Editing a nanobody against haloacid dehalogenase

The starting design was a nanobody of 121 residues that set all three CDR loops against a patch of helices and connecting loops on its target, haloacid dehalogenase. All structures and binding outcomes described here were predicted by computation, and none was measured.

Target sequence: MDDTLCDYQKAKRNAISKVNHILREHGIDVDQFWKTYRVVEPVLWRQFLDKKIIKKEYRVRRYADPLRSLYEFPEELADELNRVYMKNANCAIELFEDVIPLLKILKEKQIIPVIFTSGPSDGQRDKLKALSLEELVEHIYISEEIGVSKPSVDAFEFVLKKLDAHPEEVLMVGDSLEDDIKGAEQAQIRAVLIDRDHKYQEYAGEKIDTLLDLLPLL

Starting nanobody: QVQLQESGGGLVQAGGSLRLSCAASGTIDNILSMGWYRQAPGKEREFVAAINLLGSIKYADSVKGRFTISRDNAKNTVYLQMNSLKPEDTAVYYCAVRIFDASAGRGVDYWGQGTQVTVSS

Numbering runs sequentially along each chain and follows no antibody scheme. In CDR1, Asn30 and Leu32 rested on target Ile100. In CDR2, Asn52 hydrogen-bonded to the backbone of target Glu135, while Leu53 and Leu54 together covered target Leu103, Lys104, Lys107 and Leu136. In CDR3, Arg98 formed a salt bridge with target Glu135, Phe100 lay against target Leu95 and Ile100, and Gly105 and Arg106 bonded to the backbone of the target stretch from Cys91 to Leu95. Each trial edited the best nanobody so far, called the parent.

Trial 1 combined Asn30→Ile and Ala104→Tyr. Asn30 had touched target Ile100 and hydrogen-bonded to target Lys104, while the binder's Ala104 only grazed target Glu94. The calculations indicated that the pair strongly disfavored complex formation. The variant could not be placed reliably. Isoleucine cannot make the side-chain hydrogen bond, and tyrosine may have been too bulky, but the two effects cannot be separated.

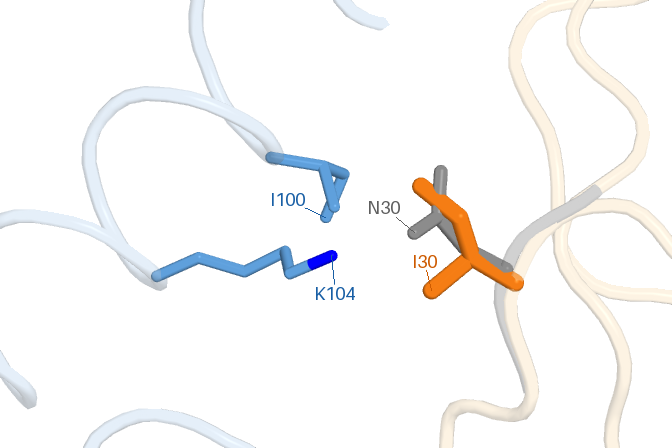
Asn30→Ile beside target Ile100 and Lys104, with the old side chain gray, the new one orange and target residues blue. Each close-up shows one of several predicted models, with close polar atoms joined by dashes; the discussion ignores those that don't recur across predictions.

Trial 2 made Arg106→Trp, replacing a residue that hydrogen-bonded to the backbone of target Cys91, Ala92 and Ile93. The predicted interaction lost a great deal of strength against the parent, and no dependable pose emerged. Arginine can offer hydrogen bonds to several backbone carbonyls at once, which a rigid indole with a single donor probably could not match.

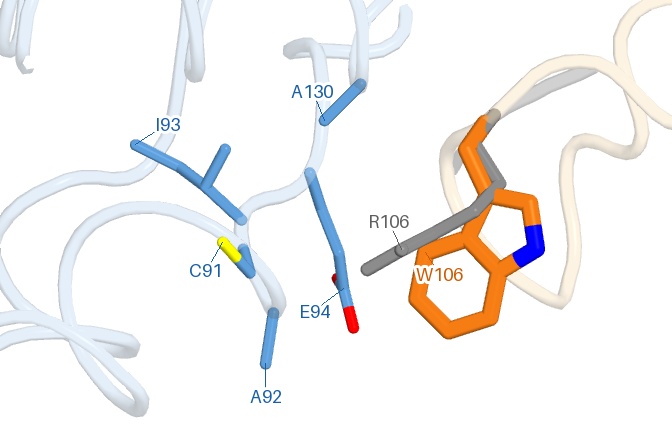
Arg106→Trp near target Cys91, Ala92, Ile93 and Glu94.

Trial 3 tried Leu54→Ile, where the leucine lay against target Leu103, Lys107 and Leu136 and its backbone bonded to that lysine. The variant was predicted to be sharply affinity-lowering, and its placement was uncertain. With no contacts to inspect, one can only suggest that branching next to the backbone disturbed the CDR2 turn.

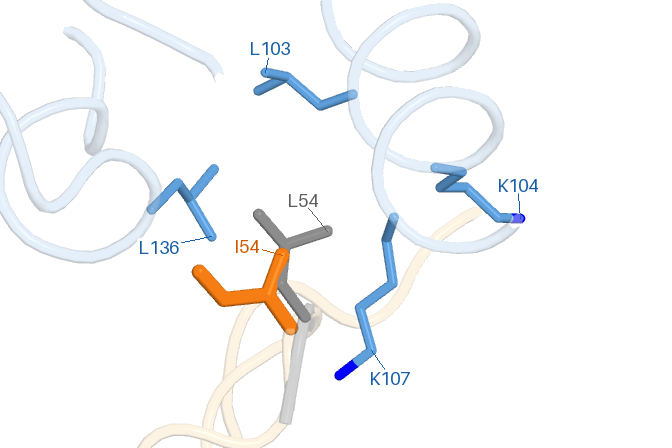
Leu54→Ile among target Leu103, Lys104, Lys107 and Leu136.

Trial 4 made Phe100→His, changing the ring that sat on target Leu95 and Ile100. This edit was expected to raise affinity, and the variant became the parent. Histidine touched the same residues, so the contacts do not explain the gain. A smaller, more polar ring may suit a partly exposed position.

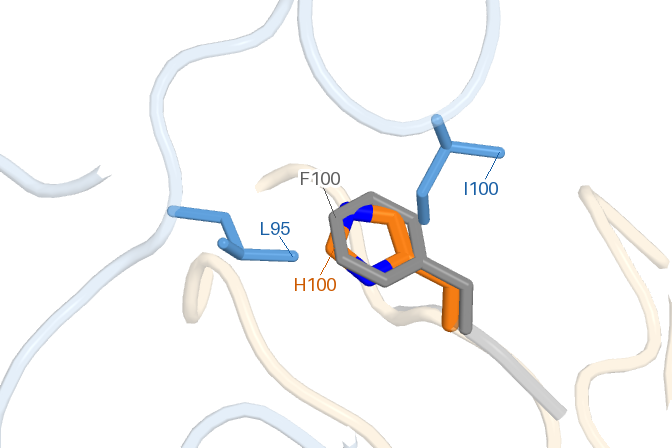
Phe100→His against target Leu95 and Ile100.

Trial 5 paired Leu32→Ile with Leu53→Trp. Leu32 had leaned on target Ile100, and Leu53 on target Lys104. With both edits, the prediction was that affinity would increase, and both were carried forward. Ile32 now met target Ser132, Glu135 and Leu136, while Trp53 spread over target Leu103, Lys104, Lys107 and Leu136 and took over from Leu54 the backbone hydrogen bond to target Lys107. The binder's Asn52 left target Leu136 and switched its bond from the backbone to the side chain of target Glu135, which Leu54 now also touched. The broad indole plausibly covered the helix face better, though this trial alone cannot divide the credit.

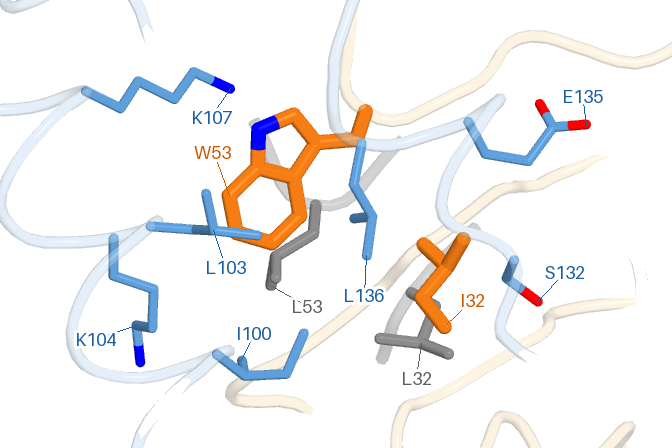
Leu53→Trp and Leu32→Ile with target Ile100, Leu103, Lys104, Lys107, Ser132, Glu135 and Leu136.

Trial 6 made Asp29→Ser in CDR1, where the aspartate just brushed target Lys104. As modelled, the variant engaged the target about as strongly as the parent did, and it was not kept. Serine found no lasting contact, suggesting that this peripheral position contributed little.

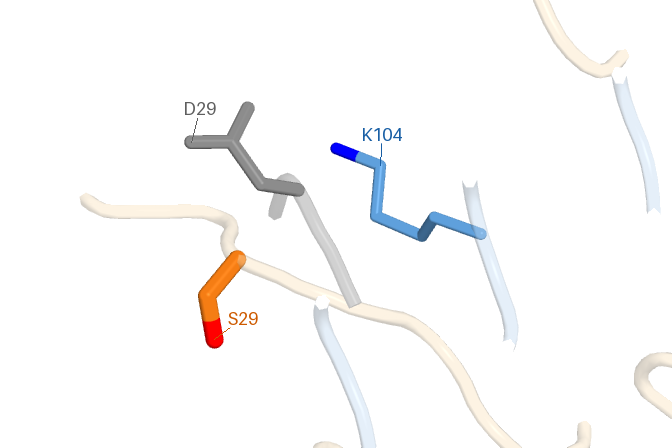
Asp29→Ser near target Lys104.

Trial 7 tried Trp53→Arg, replacing the indole that covered target Leu103, Lys104, Lys107 and Leu136. The calculations indicated that this heavily disfavored complex formation, and they gave no trustworthy pose. A positive charge was probably unwelcome between the target lysines, and arginine would offer the leucines less nonpolar surface.

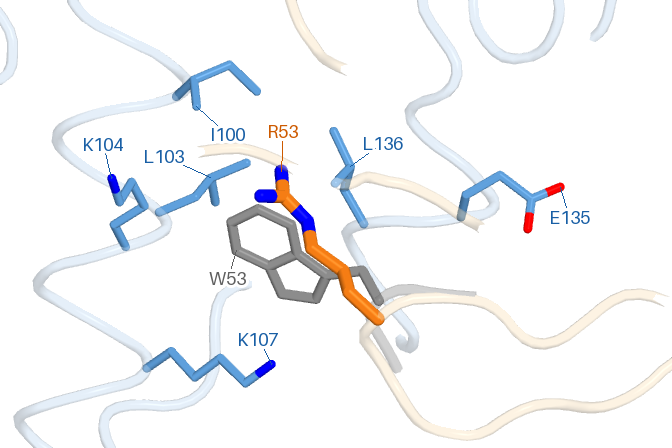
Trp53→Arg laid onto the parent's pose, with target Leu103, Lys104, Lys107 and Leu136.

Trial 8 combined His100→Trp and Arg106→Leu. His100 had rested on target Leu95 and Ile100, and Arg106 had bonded to the backbone of target Cys91 and Ile93. The computed interaction lost strength against the parent. Trp100 shifted onto target Glu97, Ile100 and Pro101, Leu106 only skimmed target Ile93, Glu94, Ala130 and Leu131, and the binder's Asn30 lost its bond to target Lys104. The larger ring, the missing backbone bonds or both could have been responsible.

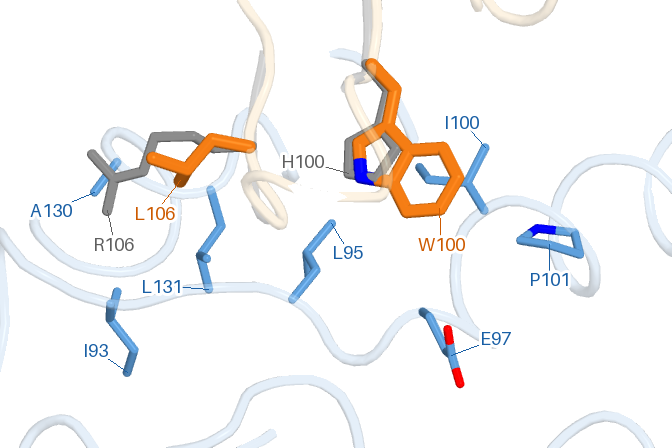
His100→Trp and Arg106→Leu with target Ile93, Leu95, Glu97, Ile100 and Pro101.

Trial 9 made Leu54→Gln, at a leucine that by now lay along target Glu135, Leu136, Val137 and Glu138. The prediction classed the variant as affinity-lowering. Glutamine bonded to the backbone of target Leu136 but packed only against that residue and Val137, and the binder's Asn52 lost its bond to target Glu135. The new polar contact apparently did not repay the lost packing.

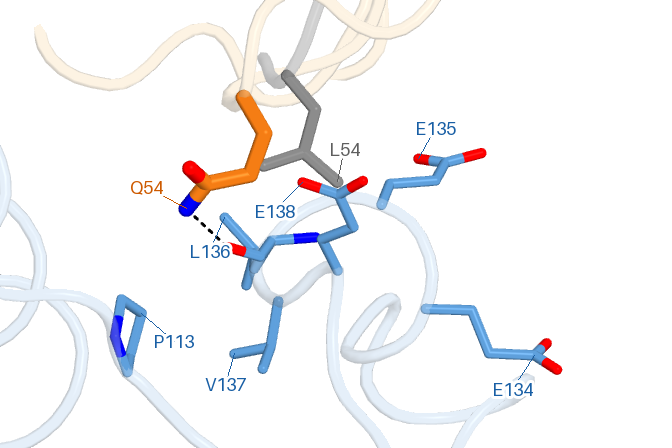
Leu54→Gln beside target Glu135, Leu136, Val137 and Glu138.

Trial 10 tried Asn52→Ser, shortening a side chain that both touched and hydrogen-bonded to target Glu135. The edit was expected to lower affinity relative to the parent. Serine stayed in contact with the glutamate but made no hydrogen bond, probably for lack of reach.

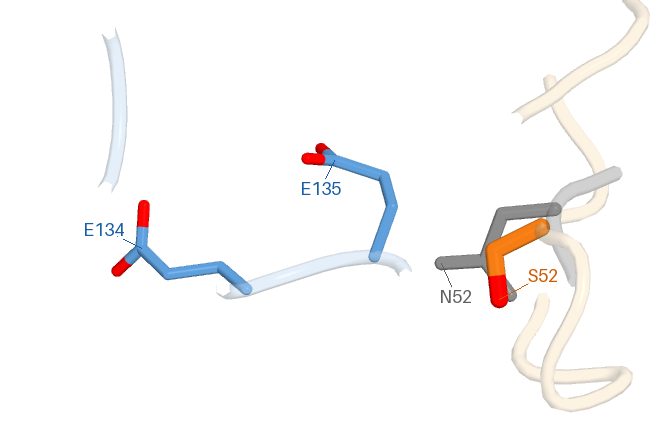
Asn52→Ser near target Glu134 and Glu135.

Trial 11 made His100→Leu, at the ring lying on target Leu95 and Ile100. With this edit, affinity was predicted to fall far below the parent's. Leucine kept both partners, but the binder's Asn30 came away from target Ile100, and its Trp53 from target Leu103. A branched side chain in place of a flat ring may have changed how the other loops were seated.

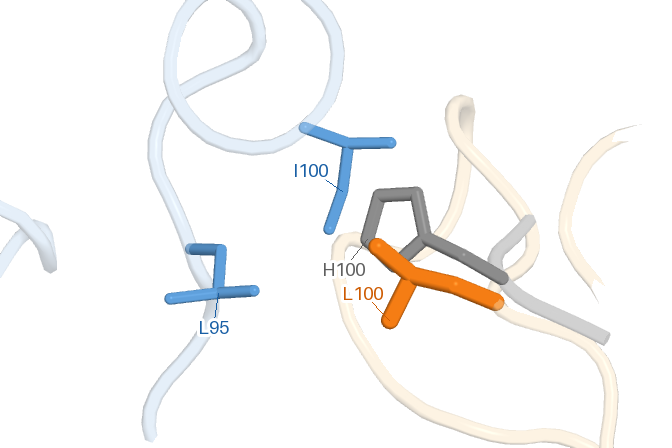
His100→Leu against target Leu95 and Ile100.

Trial 12 paired His100→Met with Arg106→Leu, again changing the ring on target Leu95 and Ile100 and the arginine bonded to target Cys91 and Ile93. The modelled variant engaged the target far less strongly than the parent did. Methionine retained the histidine's partners, while Leu106 lay against target Glu94 without the backbone bonds. Trial 8 shared Leu106 and suffered less, which again suggests a preference for a ring at binder position 100.

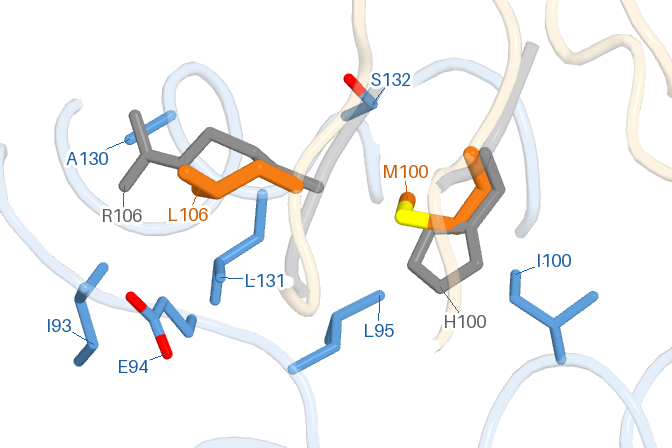
Arg106→Leu and His100→Met with target Ile93, Glu94, Leu95 and Ile100.

Trial 13 combined Asn52→Tyr and Ala104→Leu. The asparagine had bonded to target Glu135, and the alanine had scarcely reached target Glu94. The calculations indicated that the pair greatly disfavored complex formation, leaving no reliable pose. Tyrosine may have crowded the Glu135 site, but binder position 104 was also enlarged, as in trial 1, so neither edit can be singled out.

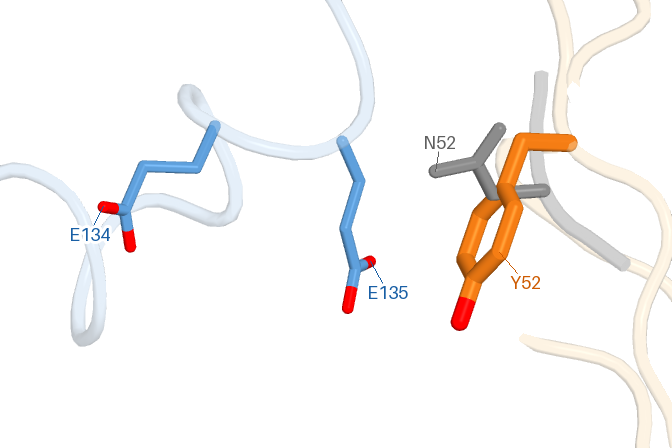
Asn52→Tyr near target Glu134 and Glu135.

Trial 14 made Leu54→Phe, where the leucine ran along target Glu135 through Glu138. The predicted interaction gained strength over the parent, and this variant became the new parent. Phenylalanine covered the same stretch. Target Glu135 lost its hydrogen bond with the binder's Asn52, but gained one with Ser33 and a backbone-to-backbone bond with Trp53. The ring probably seated the loops more snugly, enough to outweigh the approach of framework Arg71 to the similarly charged target Lys107.

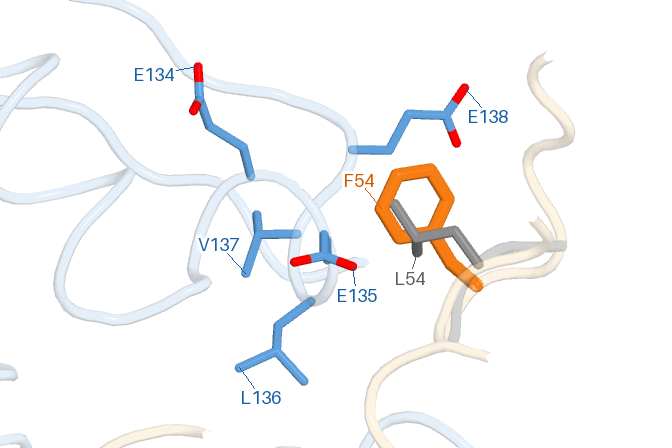
Leu54→Phe along target Glu135, Leu136, Val137 and Glu138.

Trial 15 tried Trp53→Asp. The tryptophan had covered target Leu103, Lys104, Lys107 and Leu136, with its backbone bonded to target Lys107 and Glu135. The variant was computed to be severely affinity-lowering. Aspartate kept both backbone bonds and added a salt bridge to target Lys107, which was no longer close to the binder's Arg71, yet it packed only against target Leu136. Better charge pairing seemingly could not replace broad nonpolar coverage.

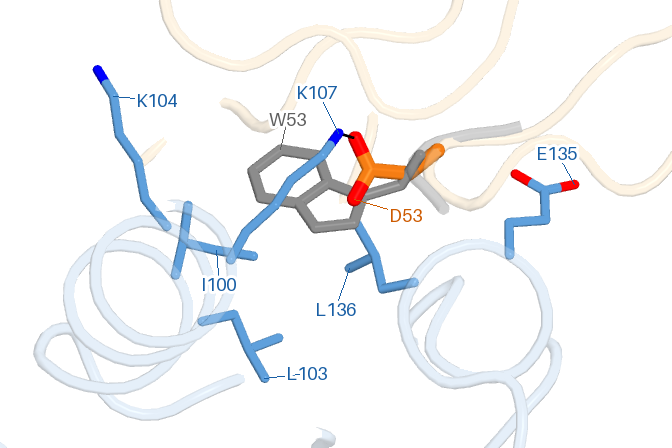
Trp53→Asp with target Leu103, Lys104, Lys107, Glu135 and Leu136.

Trial 16 made Trp53→Leu, putting the starting residue back where the indole spanned target Leu103, Lys104, Lys107 and Leu136. The edit was expected to lower affinity, and the parent was retained. Leucine reached only target Lys104 and Leu136 and lost both backbone bonds. The binder's Phe54 moved off target Glu135 and onto target Leu103 and Lys104, while Asn30 lost touch with target Ile100. This reversal suggests that the tryptophan's size mattered in its own right, though Ile32 was never tested alone.

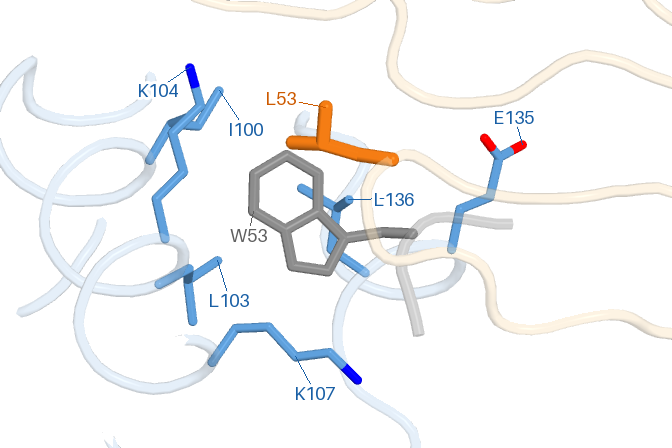
Trp53→Leu with target Ile100, Leu103, Lys104, Lys107, Glu135 and Leu136.

The best design overall came from trial 14 and carried Leu32→Ile, Leu53→Trp, Leu54→Phe and Phe100→His. It was predicted to bind far better than the starting nanobody, with a confidently modelled interface.

Final nanobody: QVQLQESGGGLVQAGGSLRLSCAASGTIDNIISMGWYRQAPGKEREFVAAINWFGSIKYADSVKGRFTISRDNAKNTVYLQMNSLKPEDTAVYYCAVRIHDASAGRGVDYWGQGTQVTVSS

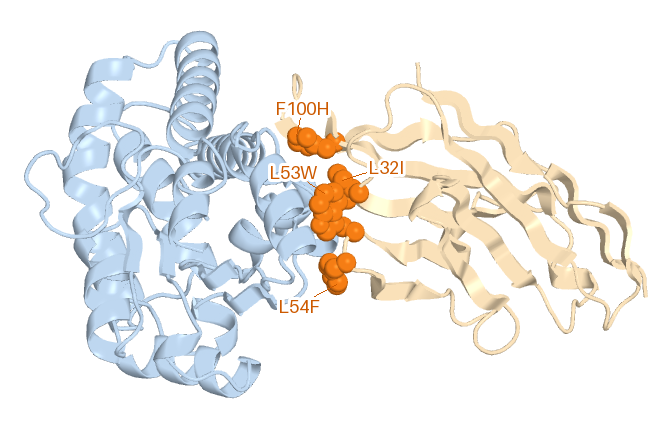
The whole final complex, with the target pale blue, the binder pale orange and the side chains that differ from the start as orange spheres.

Against this target, the predictions favor large aromatic side chains in CDR2: tryptophan at binder position 53, across target Leu103, Lys104, Lys107 and Leu136, and phenylalanine at 54, along target Glu135 to Glu138. At binder position 100, over target Leu95 and Ile100, they favor a compact ring, with histidine the best of those tried. Polar contacts frame this packing. In the favored arrangement, the binder's Ser33 and Arg98 bond to target Glu135, with Ile32 and Asn52 packed alongside, while Asn30 bonds to target Lys104 and Gly105 and Arg106 hold the target backbone between Cys91 and Leu95. Of these framing residues, single edits directly support keeping Asn52 and Arg106.

The predictions argue against a charged or smaller side chain at binder position 53, even one that gains a salt bridge, against isoleucine or glutamine at 54, and against an aliphatic replacement at 100. Bulk at binder position 104 deserves caution, although it was only tried alongside other edits. Added hydrophobicity alone was no guide to predicted affinity, and the favored side chains appear to be those shaped to cover the target while leaving its backbone and Glu135 well supplied with hydrogen bonds.